# Mutating a minibinder against a Pseudomonas FixJ family response regulator

The target was a FixJ family two-component response regulator from Pseudomonas.

Target sequence: MSNTAIISIIEDDESVRVALDGLLRANGYHVRTYASALDFLSSTGPGQTTCLISDIKMPGMSGIQMHHELSALGIDIPIIFISGYPGVPPRSRAGATEPVAFFPKPFNCAELIACVESVLKRLA

Starting binder sequence: SSDDEEREREIEELREGADAFLDSFQEYIDELAEAGEEELAAKYKENLKEDKELFERVFERLRR

The two are predicted to dock like this:
């Protein structure tokens, strides 16, 4: 049983990664950041993360591919996707669960935080 | 005093990251307006305004 929720941010853009990390920490969350999906998957992150925030389009492995890999490993972490342009995220075809939400850039940060709060309250 | 130096460095790093993050939103909005996507640009401009206000509230708390 975890008494400490960890929010993991997967984002290759350093400014986005730094801004979201600082914002979530200022709101009282424990945060881990990763510059790529591969870095996250090769770390202890999949076993520690309560909620994921991930960019969809990233070099190497996309956030969608990462979500499929987690599902294939039997790891079911609620995921919130962010993207650089307006659009509908592709539906998963590999049996992965639907993402909690999709936030195209330029997104409203307060709405993103509220979404994280909602996820964590459901899991408590 | 090293705790104060670390705190100040963290605040400055957050300020720099937030500024770059928000500037990237502004740049995209400007591109939309240039492309004639006025309604979409206006929608995102409201998000950016609220985001700027949110980060300023965070910085005010940290500086006090």
């Amino acid at each position: 049983m975890s008494n400490t929720a960890i929010i993991s941010i997967i984002e290759d853009d350093e400014s986005v990664r730094v801004a979201l990390d600082g914002l979530l920490r200022a709101n009282g969350y424990h945060v881990r950041t990763y510059a790529s999906a591969l870095d996250f998957l090769s770390s202890t992150g999949p076993g520690q993360t309560t909620c994921l925030i991930s960019d969809i389009k990233m070099p190497g492995m996309s956030g969608i591919q990462m979500h499929h890999e987690l599902s294939a490993l039997g790891i079911d972490i609620p995921i919130i996707f962010i993207s650089g342009y307006p659009g509908v995220p592709p539906r998963s075809r590999a049996g992965a669960t639907e993402p909690v939400a999709f936030f195209p850039k330029p997104f409203n940060c307060a709405e993103l935080i509220a979404c994280v709060e909602s996820v964590l309250k459901r899991l408590a | 005093s090293s705790d104060d130096e670390e705190r100040e460095r963290e605040i400055e790093e957050l300020r720099e990251g937030a500024d770059a993050f928000l500037d990237s939103f502004q740049e995209y909005i400007d591109e939309l307006a240039e492309a004639g996507e006025e309604e979409l640009a206006a929608k995102y401009k409201e998000n950016l305004k609220e985001d700027k206000e949110l980060f300023e509230r965070v910085f005010e708390r940290l500086r006090r």

All structures and binding effects described here were computed and would need experimental confirmation.

## 1. F21→S

With F21→S included, the binder was predicted to fall far below the starting design, which served as the first template. In binder helix 1, F21 had packed against target V16, A19, F107 and C109. With serine, no reliable bound arrangement emerged. A small polar side chain probably could not fill this largely hydrophobic site, and F21 was retained.

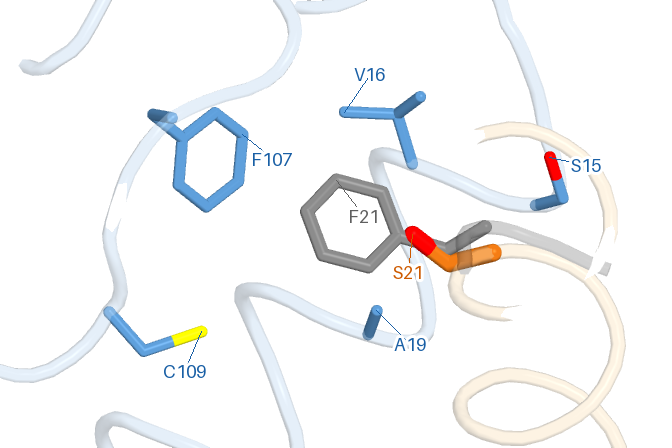
F21→S near target V16, A19, F107 and C109, with the old side chain in gray, the new one in orange and target residues in blue. Throughout, dashed lines are the polar contacts of just the one model drawn; some don't hold up in repeat predictions, and the text doesn't count them.

## 2. L14→T

Modeling L14→T suggested impaired binding, so the template was kept. L14, in helix 1, had rested on target G22, whereas threonine only grazed V18 and G22. Binder N47 also lost its packing against target F107. Glycine leaves a helix surface exposed, and the shorter, more polar threonine probably covered it less well.

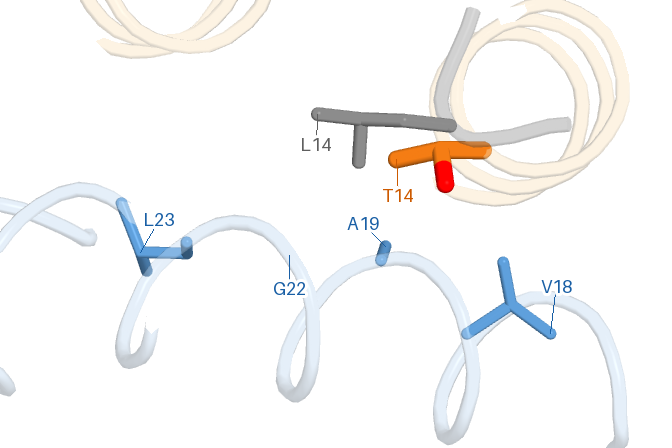
L14→T beside target V18, A19, G22 and L23.

## 3. F25→W

When F25→W was tried, predicted binding dropped. Both rings at this helix 1 position packed against the target loop residues K105, P106 and F107, and binder L14 gained contact with target A19. The contacts did not explain the decline, although the larger indole may have fitted the loop less comfortably. F25 stayed.

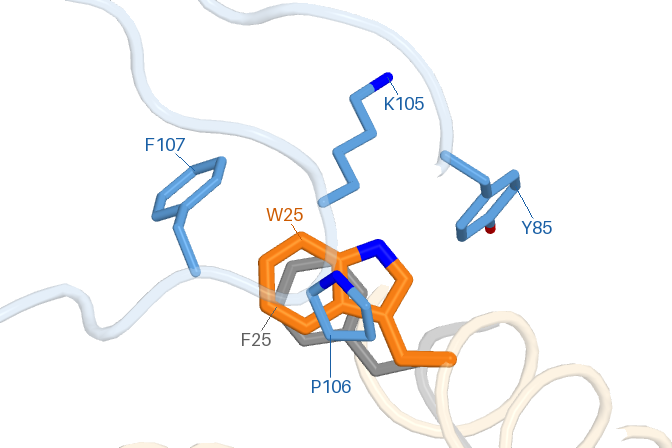
F25→W with target Y85, K105, P106 and F107.

## 4. V58→Q

Against the template, V58→Q was predicted to give a poorer binder and was dropped. Glutamine kept this helix 2 position's packing on target A26 and added a hydrogen bond to the G22 backbone. However, binder L14 lost contact with target G22, and binder Y28 with target Y85. The longer side chain may have disturbed more packing than its hydrogen bond repaid.

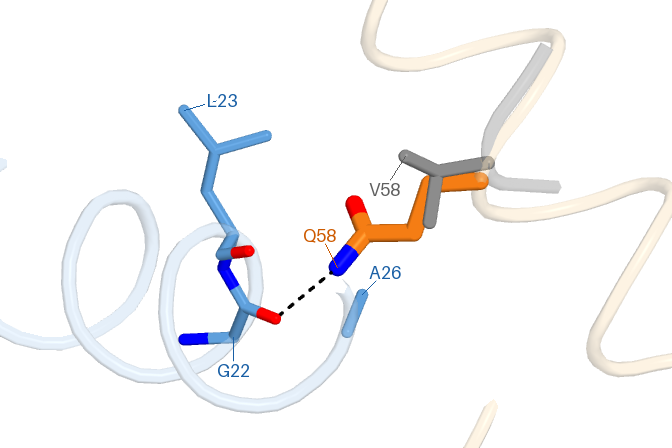
V58→Q near target G22, L23 and A26.

## 5. R61→W

A binder carrying R61→W was expected to underperform the template. Near the end of helix 2, R61 had only brushed target A26, while tryptophan packed against it. The added contact did not account for the result; a flexible, charged side chain may simply have suited the interface edge better. Arginine was retained.

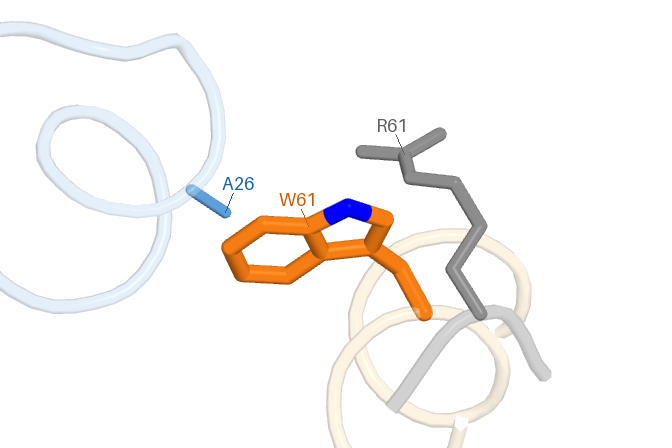
R61→W beside target A26.

## 6. L40→E

In the model, L40→E appeared to leave binding essentially unaffected. Neither leucine nor glutamate made a persistent target contact from this helix 2 position, which probably explained why a new charge was tolerated. The mutation was not carried forward.

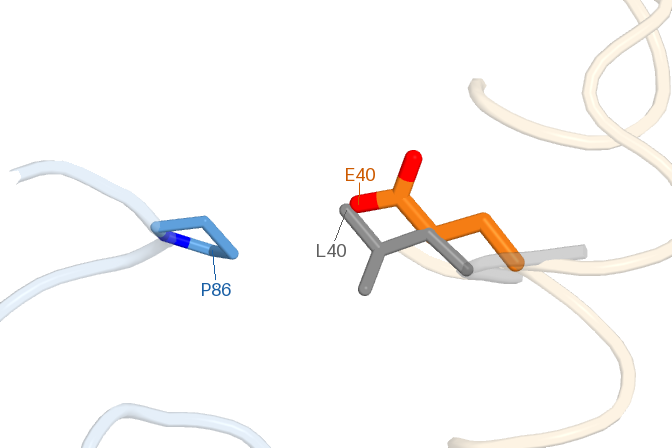
L40→E, shown with target P86.

## 7. N47→S

With N47→S, computed binding fell steeply. From helix 2, N47 had hydrogen-bonded to the backbone of target P106 and packed against F107 and N108. The serine variant could not be placed on the target with confidence. Its hydroxyl was probably too short to replace the amide in reaching the loop backbone, and N47 was kept.

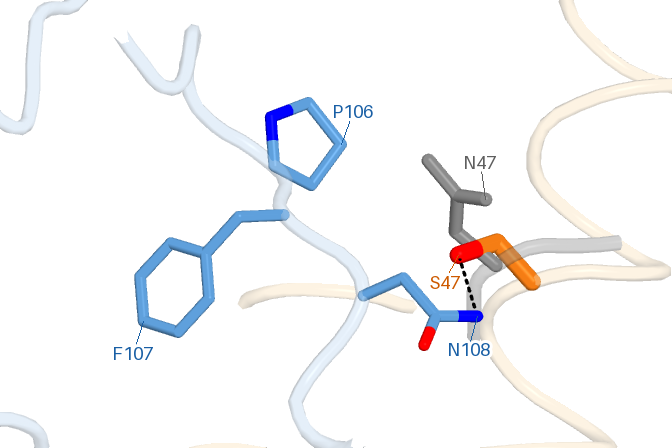
N47→S near target P106, F107 and N108.

## 8. L14→F

Relative to the template, L14→F was predicted to make a better binder. Leucine had packed on target G22, and phenylalanine covered both G22 and A19. A broad ring plausibly lay well over these small helix residues. Together with the threonine result, this suggested that the position rewarded hydrophobic coverage. The candidate became the new template.

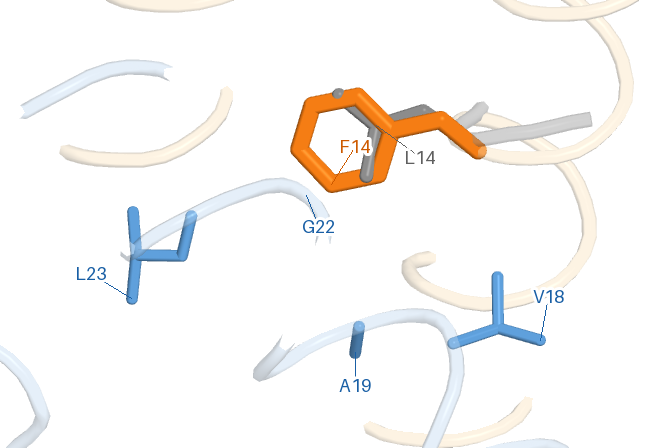
L14→F beside target V18, A19, G22 and L23.

## 9. Y28→T

Once Y28→T was included, the binder was predicted to outbind the template. Tyrosine and threonine both packed on target P106 from helix 1, so the contacts offered no clear reason for the gain. A compact side chain may have been easier to accommodate beside the target's loops. T28 joined F14 in the template.

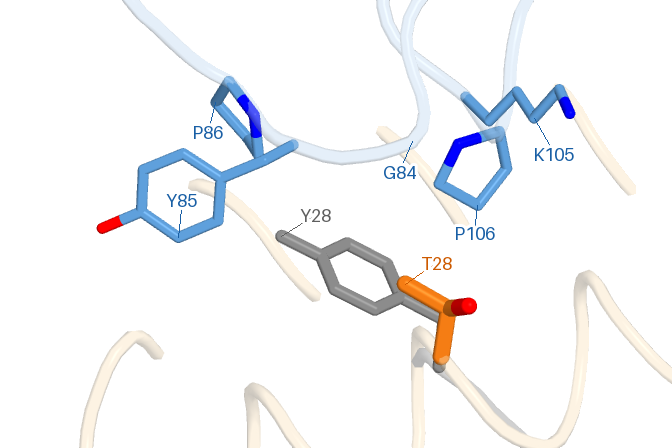
Y28→T with target G84, Y85, P86, K105 and P106.

## 10. A18→N

The next mutation modeled, A18→N, appeared to impair binding severely and was discarded. Both residues made only glancing contact with target A19 from helix 1, and binder L40 gained packing on target P86. These contacts left the loss unexplained. Asparagine is a poorer helix former than alanine, and its amide may have been awkward between binder F14 and F21.

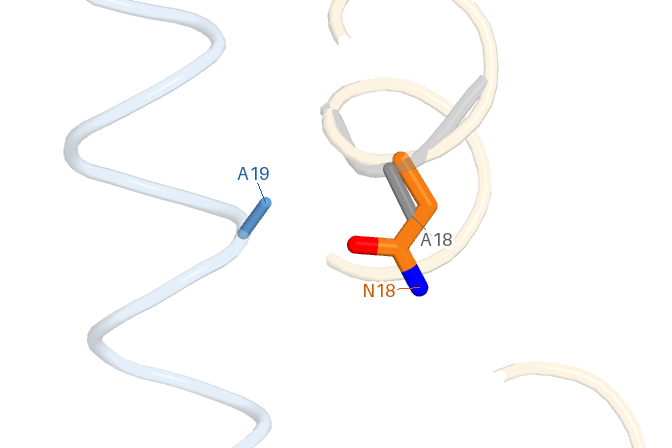
A18→N beside target A19.

## 11. F25→Y

On trying F25→Y, predicted binding dropped sharply. Tyrosine still packed on target P106 and F107 and added a hydrogen bond to the F107 backbone, but lost K105. Binder N47 also lost both its hydrogen bond to target P106 and its packing on F107. The hydroxyl may have displaced N47 from the loop. As with tryptophan, enlarging the side chain appeared unfavorable, and F25 remained.

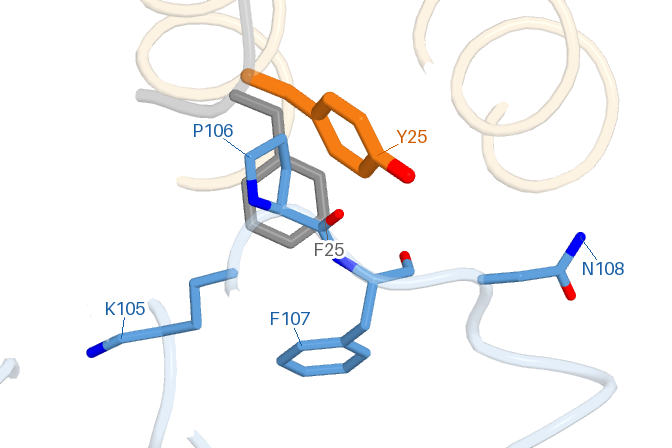
F25→Y with target K105, P106, F107 and N108.

## 12. D51→N

Compared with the template, D51→N was predicted to leave binding about the same. D51, in helix 2, had packed on target N108 and C109 and hydrogen-bonded to the C109 backbone. Asparagine kept the C109 interactions and bonded to the F107 backbone, but lost the N108 packing. Binder L32 and L40 gained contact with target Y85. The charge seemed dispensable when backbone bonding was preserved, and the template kept D51.

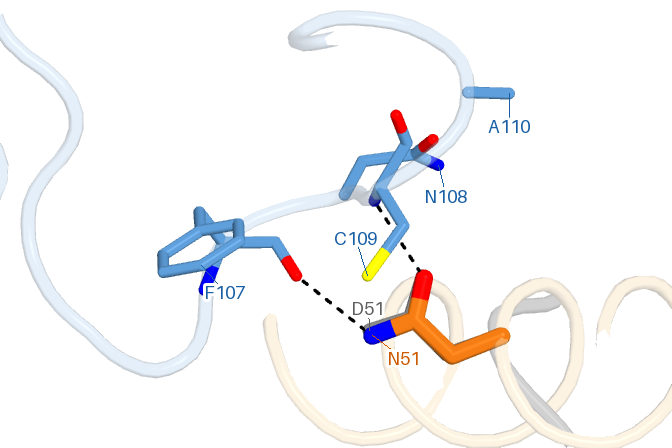
D51→N near target F107, N108, C109 and A110.

## 13. G17→L

With G17→L in place, the binder was expected to track the template closely. Glycine in helix 1 had lain just within reach of target S15, V18 and A19, whereas leucine packed on E14, S15 and V18. This partly polar surface may have offered little reward for hydrophobic contact. The mutation was not adopted.

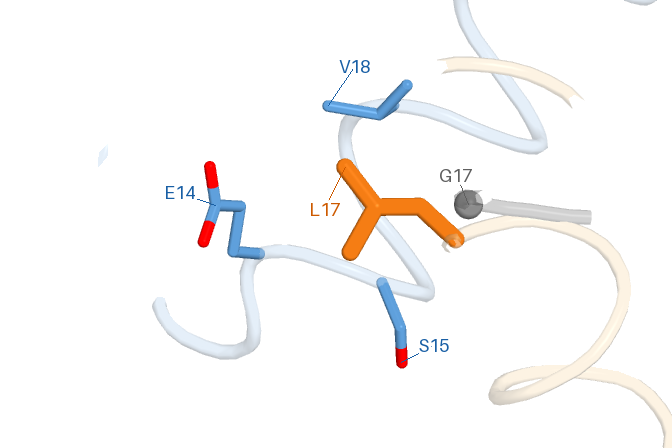
G17→L beside target E14, S15 and V18.

## 14. F21→M

Modeling F21→M indicated enhanced binding. In the template, F21 had packed on target S15, V16, A19, F107 and C109, and methionine kept only S15, V16 and A19. Meanwhile, binder F55 traded its contact with target A19 for one with C109. Unlike serine, methionine preserved hydrophobic bulk, and its flexibility may have let neighboring residues settle better. The new template carried F14, M21 and T28.

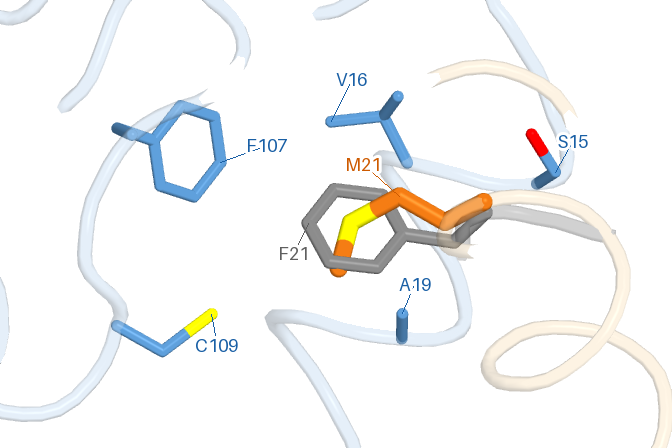
F21→M with target S15, V16, A19, F107 and C109.

## 15. D51→N

D51→N was tried again, now alongside M21, and computed binding held steady. As before, asparagine kept the C109 interactions, gave up packing on target N108 and added a hydrogen bond to the F107 backbone. Binder L32 and L40 again reached target Y85. Acid and amide thus seemed interchangeable in both backgrounds, and D51 stayed.

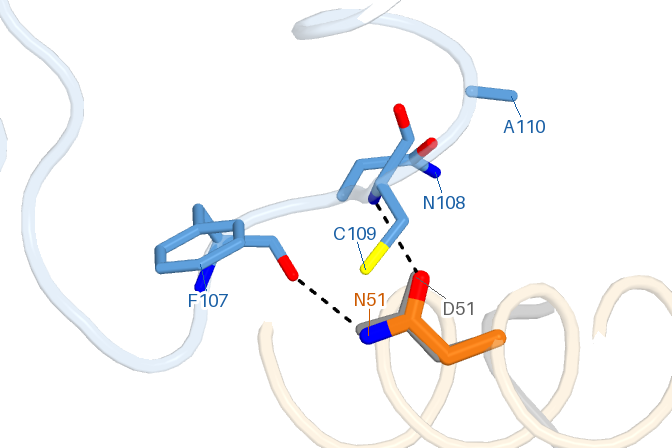
D51→N near target F107, N108, C109 and A110.

## 16. S24→E

Against the template, S24→E was predicted to leave the binder effectively unchanged. Serine in helix 1 had no stable target contact. Glutamate hydrogen-bonded to target S15 but also brought its negative charge close to target D13. The bond and the repulsion may have offset each other, and S24 was retained.

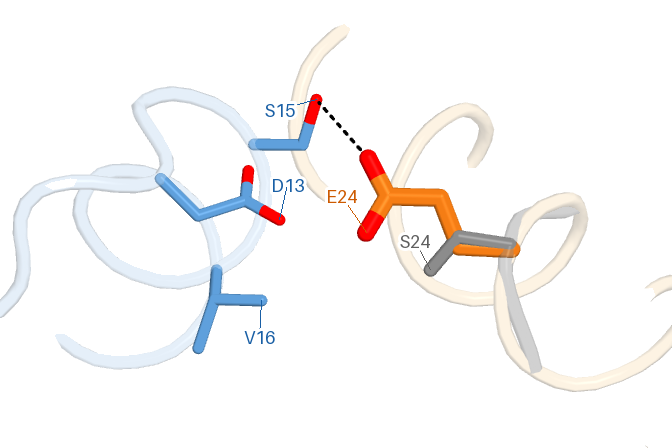
S24→E near target D13, S15 and V16.

## 17. V58→T

A binder including V58→T was predicted to perform much like the template. In this background, valine made only faint contact with target L23 and A26, while threonine packed on L23. Given the earlier glutamine result, a compact shape seemed to matter more here than a fully nonpolar side chain. The template kept V58.

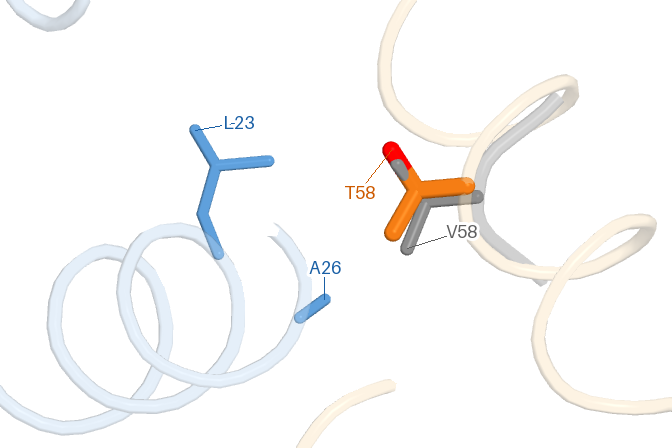
V58→T beside target L23 and A26.

## Final design and what the predictions favored

The best design was candidate 14, carrying L14→F + F21→M + Y28→T. It was predicted to bind far better than the starting design, with a confidently modeled interface.

Final binder sequence: SSDDEEREREIEEFREGADAMLDSFQETIDELAEAGEEELAAKYKENLKEDKELFERVFERLRR

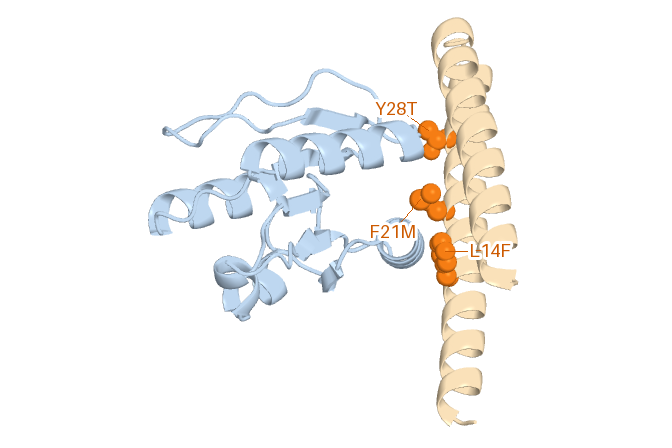
The final complex, with the target in pale blue, the binder in pale orange and side chains that differ from the start as orange spheres.

The predictions favored hydrophobic coverage of the target helix spanning S15 to A26. Binder position 14 did best with a broad ring, which lay over target A19, G22 and L23 in the final model. Position 21 needed hydrophobic bulk against target S15, V16 and A19, with flexible methionine preferred to phenylalanine. Binder L54 and F55, which were not varied, packed on target L23 and C109. At the margin, binder E10 formed a salt bridge with target R25, and binder R61 hydrogen-bonded to the target A26 backbone.

At the target loop from K105 to N108, the predictions favored close packing combined with backbone hydrogen bonds. Phenylalanine was preferred at binder position 25 and compact threonine at 28, with binder I29 and Y44 also resting on target P106. Binder N47 supplied an amide to the P106 backbone, and either aspartate or asparagine at 51 could bond to the backbone of the adjoining C109. Binder E50, also not varied, hydrogen-bonded to target N108.

The predictions argued against small polar residues at binder positions 14 and 21, shortening N47, enlarging F25, asparagine at 18, glutamine at 58 and tryptophan at 61. Added contacts at 17 and 24 brought no computed benefit. A new hydrogen bond was not sufficient either, since those at 25 and 58 came with the loss of existing contacts and weaker predicted binding.